Designing a small helical binder for an EAL domain protein

The binder covers a mostly helical surface near the C-terminal end of an EAL domain-containing protein from the Telluria group of bacteria. Leucines, valine, methionine and alanines make much of this surface greasy, with charged residues among them. The binder is a three-helix miniprotein of 71 residues. All structures and binding outcomes here come from computation, not experiment.

Target sequence: MIGNALELGQFELWCQPHVTARDGSVSGVQASVRWRHPERGVLAFPAFADALAAQGLQQVFVLHMVCDALAALRMWEADGFSLALELSVPLPLTPSLAAEIDGLLAQAGVAPQRLVLRESEAAGCCEVSNLLDWLHVCEAGCAHAAGDFIVAPQPMQVLPAALRRWQASYSVMSAADAFS

Starting binder: MSKAQKFAEKIKELLKEEGLSEKDEKKITALALGKAFELPGSEEELDKAFDNAPEIKEKALKEYKEWKKKQ

Predicted complex (target, then binder):
């Protein structure tokens, strides 16, 4: 049952950064939930959305996701990254749920603009799977990009290391005028 | 000049015989540089790449031609 999976810590947030095409700086982070199912492997939300709704657990689940997101924002801040996070959640926010989430933000000392909740993953980035896609995006004048070439989706705790690798690589390529 | 700039200039020299447009040459050079330090990487990794520049150039050229067909 999904309720037991929550208590057993089987859910985790995975994230992918968005970068500004102009200079490679991080413009935001998209996060969504994964279920580390003991028998089925890592599952994305569509694979368990109906079970979550059928058990009446969507609100409890959203609050768990928000707590995990806030912990990640604070961890990233301590590691030198002041980031904004968009979190995909399984249901529309009621006024009472929104008030509870505002309370959690206040308790964590996190400015409200640092966490945006959405029912679906945000669009608005050019997707880049490889270096050539990135070069095309830079030439075409896209504002924001995301994709495996930059940083593939991954658990929240490893994002600072992934961003440092991206920044180092960007610096080398920029020094050779390879991205201009 | 950085190591990255020196490597990029070596790749451009090797590409002169290919009859490429300036835009195509630039993209292939960037691709070769990315392969040379195996993104993500550091400039220290480029020391090993200089000896293999002809091979890296050929791999970048091949990959660019395949990519261009899909555009």

Each round makes substitutions in the baseline, the best design so far. Substituted residues always belong to the binder.

Round 1 combines A4I and W67N. A4, in helix 1, grazes the target's V172 and A176, while W67, in helix 3, rests against its L132 and H136. The pair leaves a much weaker predicted binder, with no reliable placement on the target. Asparagine probably cannot replace the broad ring covering L132, though the bulkier isoleucine may also contribute.

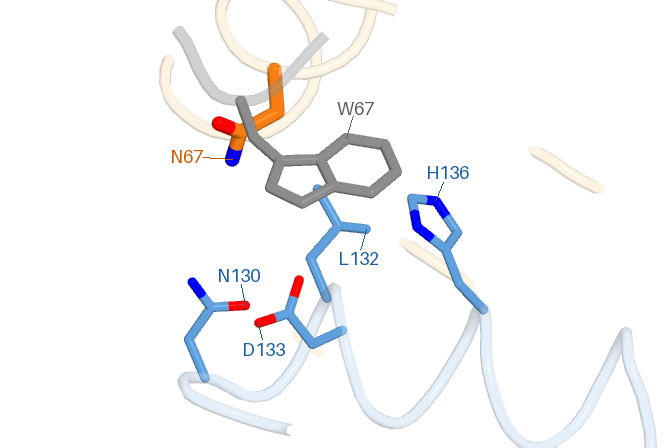
W67N near target L132, D133 and H136, with the old side chain gray, the new one orange and target residues blue. Each close-up shows one of several predicted models, with close polar atoms joined by dashes; some don't hold up in repeat predictions, and the text doesn't count them.

Round 2 tries A30Y and G41L. A30, in helix 2, sits against the target's L135 and A178, and G41, in a loop, brushes A168, S169 and V172. The predicted effect on binding is strongly detrimental. The binder's position becomes uncertain, plausibly because large side chains do not fit where small ones approach the target.

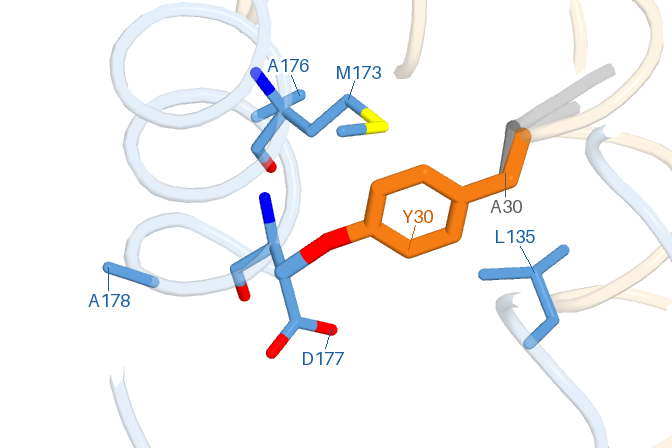
A30Y beside target L135, M173 and A178.

Round 3 makes L33F and P40V in helix 2, where L33 touches the target's M173 and P40 its R165. Relative to the baseline, these weaken the predicted association. No trustworthy complex emerges. A rigid ring may fit poorly beside M173, but its effect cannot be separated from the valine's.

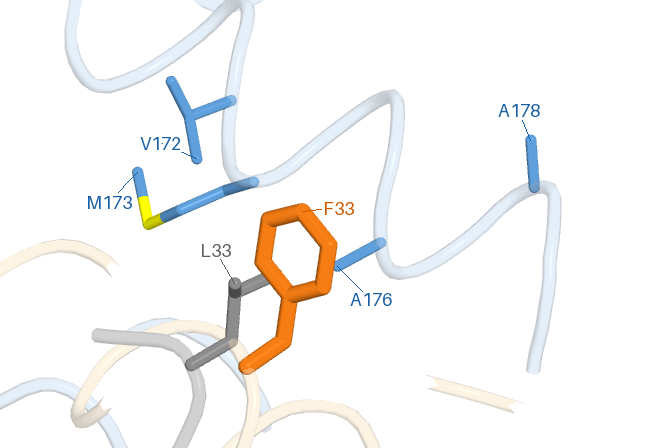
L33F beside target V172, M173 and A176.

Round 4 pairs L31F with E63P. L31, in helix 2, lies against the target's L131 and L132, and E63, in helix 3, just reaches L132. These leave a far weaker binder in the model, with no settled docking position. Proline lacks the backbone NH that a helix needs and may distort helix 3, while phenylalanine may crowd the target's leucines.

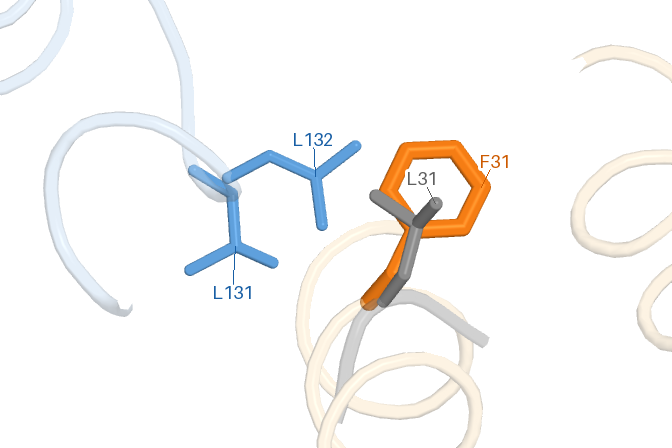
L31F near target L131 and L132, with the variant superimposed on the earlier pose.

Round 5 brings L33N, D51E and W67Y. L33 contacts the target's M173, W67 covers L132 and H136, and D51, in helix 3, has no consistent contact. The computed effect on binding is detrimental, and the arrangement is uncertain. Tyrosine preserves an aromatic ring but may cover too little, and asparagine may be too short to replace the leucine.

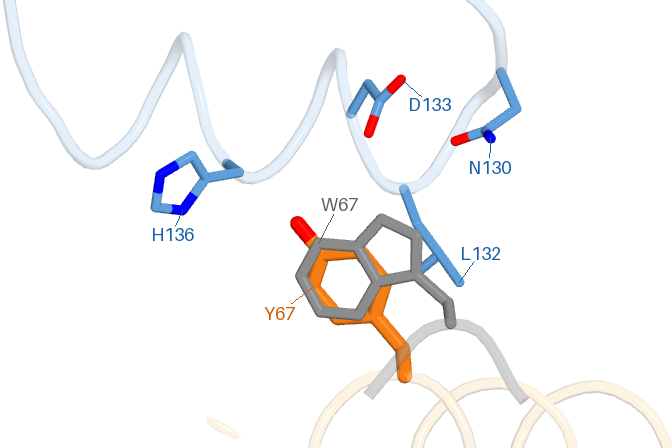
W67Y near target L132, D133 and H136.

Round 6 tests G34K and W67K. G34, in helix 2, lies lightly against the target's L131 and M173, and W67 is the ring over L132 and H136. The predicted association weakens sharply, and no dependable pose remains. Both substitutions put a charge beside greasy residues, where shedding water is likely to be costly.

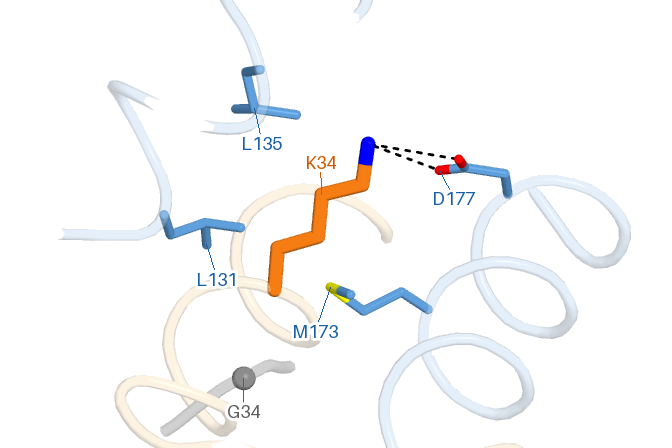
G34K among target L131, L135, M173 and D177.

Round 7 joins K23M and L33R. K23, in helix 2, forms a salt bridge with the target's E139, and L33 rests on M173. The result is a weaker predicted binder whose position is unresolved. Methionine cannot pair with the glutamate's charge, and arginine may be unwelcome beside M173.

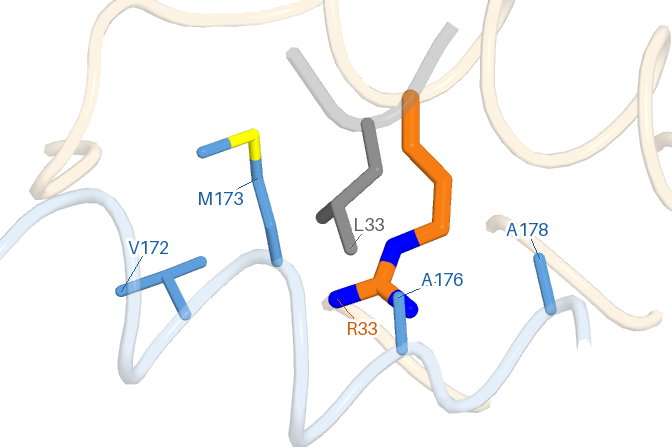
L33R near target V172, M173 and A176.

Round 8 makes K27N and G41S. K27, in helix 2, lies along the target's L135 and forms a salt bridge with E139, while G41 skims A168, S169 and V172. The expected effect on binding is very unfavorable, and the model cannot place the binder with confidence. Lysine offers both a greasy stem and a charged tip, and asparagine has neither. The loop may also depend on glycine's flexibility.

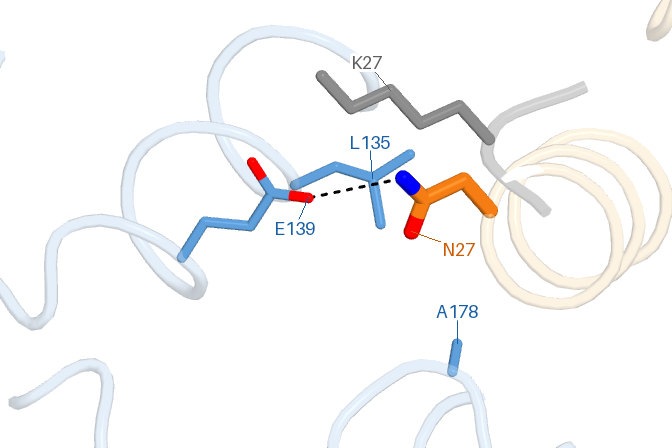
K27N beside target L135 and E139.

Round 9 tries K26P and E43Q. K26, in helix 2, hydrogen-bonds to the backbone of the target's S180, and E43, in a loop, grazes V172. The modelled association weakens greatly, with no credible docking. Proline is the likelier cause, since it cannot donate that bond and may kink the main contact helix.

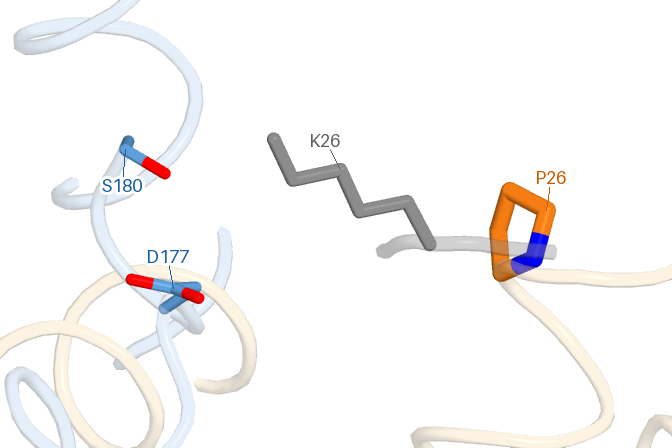
K26P near target D177 and S180, with the variant overlaid on the earlier pose.

Round 10 combines L33Q and G34Q. L33 presses on the target's M173, and G34 only brushes L131 and M173. Together they leave a stronger predicted binder and become part of the baseline. The binder shifts, bringing Q34 against L131 and leaving Q33 without a regular partner. Binder Q5 loses its hydrogen bond to A175, A30 leaves A178, and F37 leaves V172. Glutamine favors helices more than glycine does and can reach L131 without the charge of the lysine tried earlier, which may explain the gain, though neither substitution is tested alone.

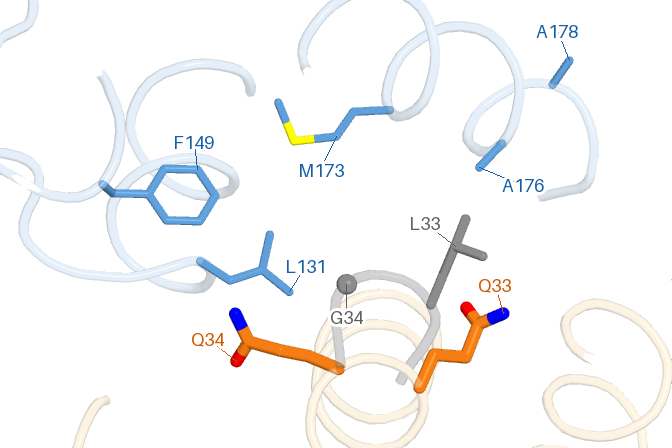
L33Q and G34Q near target L131, F149 and M173.

Round 11 makes P40A in helix 2 and K69A in helix 3. In the current baseline, neither old residue keeps a steady contact with the target. The predicted effect on binding is strongly favorable, and both are carried forward. Neither alanine makes a steady contact either, but the binder moves so that helix 1 engages: A4 meets the target's V172, A8 meets A175, and K12 hydrogen-bonds to the backbone of A176. The effect seems indirect, perhaps because alanine suits a helix better than proline or the earlier valine.

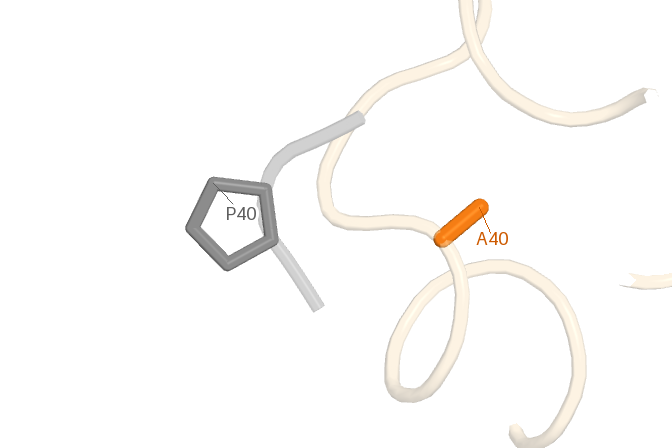
P40A, with the old binder superimposed on the new pose and no target residue near enough to draw.

Round 12 tests A4R and F37I. A4 now sits on the target's V172, and F37, in helix 2, spans R165, A168, S169 and V172. Relative to the baseline, the predicted association weakens greatly. In a shifted pose, R4 touches A176 and I37 has no lasting contact. Binder A8, K12 and K26 lose their contacts with A175, A176 and D177, respectively. Isoleucine probably lacks the ring's reach, and arginine may displace helix 1.

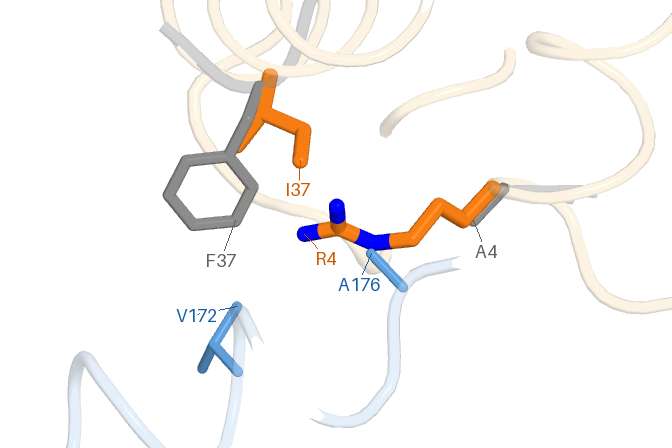
A4R and F37I near target V172 and A176, with the old binder overlaid on the new pose.

Round 13 pairs K12M with K27Y. K12 bonds to the target's A176 backbone, and K27 contacts L135 and pairs with E139. These leave a weaker predicted binder. M12 makes no steady contact, while Y27 touches L132 and L135 and hydrogen-bonds to E139 and the H136 backbone. As the binder shifts, its Q5 reaches F179, but A4, A8 and K26 lose their partners. The tyrosine's new contacts apparently do not repay the lost salt bridge and loosened helix 1.

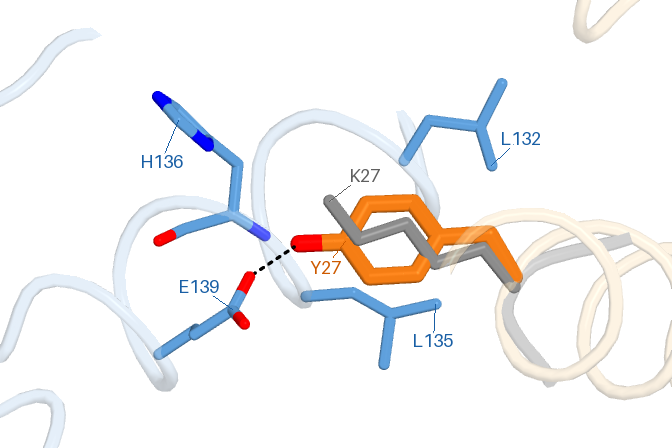
K27Y among target L132, L135, H136 and E139, with the old binder superimposed on the new pose.

Round 14 brings E25T, E63Y and K65L. E63 grazes the target's L132, while E25 in helix 2 and K65 in helix 3 have no regular partners. The computed effect on binding is favorable, and all three join the baseline. Y63 lies against L132 and binder L31 gains contact with L131, although W67 loses its contact with H136 and a hydrogen bond to D133. T25 and L65 still make no steady contact. A ring should suit L132 better than a charge, without proline's disruption of the helix, but the credit belongs to the group.

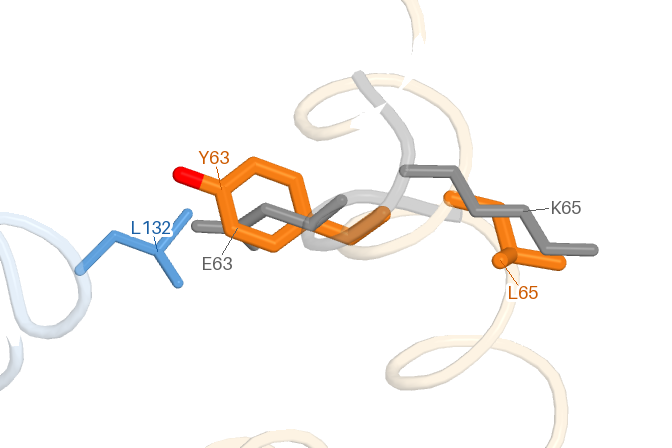
E63Y and K65L, with target L132 drawn.

Round 15 tries K23L and F37Y. K23 forms a salt bridge with the target's E139, and F37 covers A168, S169 and V172. The predicted association weakens sharply, and the binder has no reliable position. Leucine removes the charge pairing, and tyrosine's hydroxyl may fit poorly where phenylalanine sits.

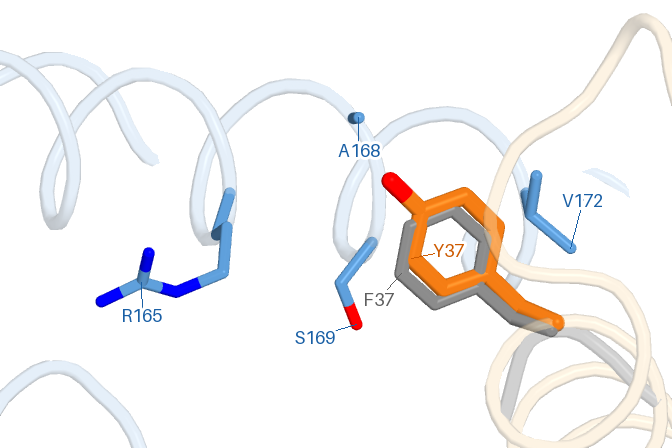
F37Y near target R165, A168, S169 and V172, with the variant overlaid on the earlier pose.

The best design is the one from round 14, carrying E25T, L33Q, G34Q, P40A, E63Y, K65L and K69A. It is predicted to bind far better than the start, with a confidently modelled interface.

Final binder: MSKAQKFAEKIKELLKEEGLSEKDTKKITALAQQKAFELAGSEEELDKAFDNAPEIKEKALKYYLEWKAKQ

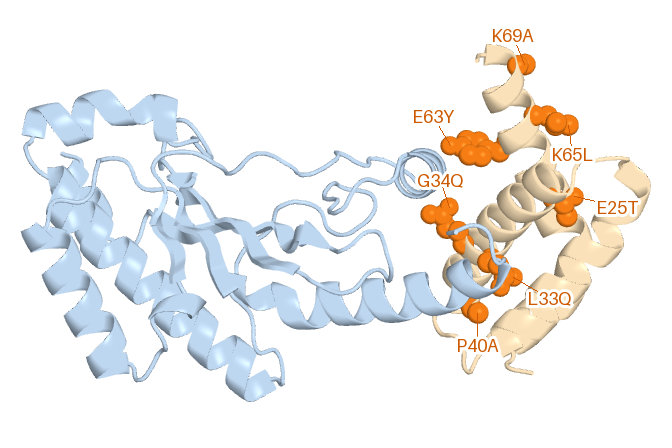
The final complex, with the target pale blue, the binder pale orange and side chains that differ from the start as orange spheres.

The predictions favor a binder that covers two greasy patches on this target. At the target's L131 and L132, they favor leucine at binder position 31 and aromatic rings at 63, 64 and 67, with tryptophan at 67. Around the target's V172 and M173, they favor phenylalanine at 37, a small alanine at 4 and neutral glutamines at 33 and 34. In the final model, Q33 touches both residues and hydrogen-bonds to the V172 backbone, while Q34 spans L131 and M173. Lysines secure the edges: binder K23 and K27 pair with E139, K26 pairs with D177, and K12 bonds to the A176 backbone.

Because substitutions always come in groups, the cautions for individual positions are inferences. The predictions argue against removing those lysines, replacing F37 or W67, enlarging A4, L31, A30 or G41, putting positive charge at 33 or 34, and introducing proline within the contact helices.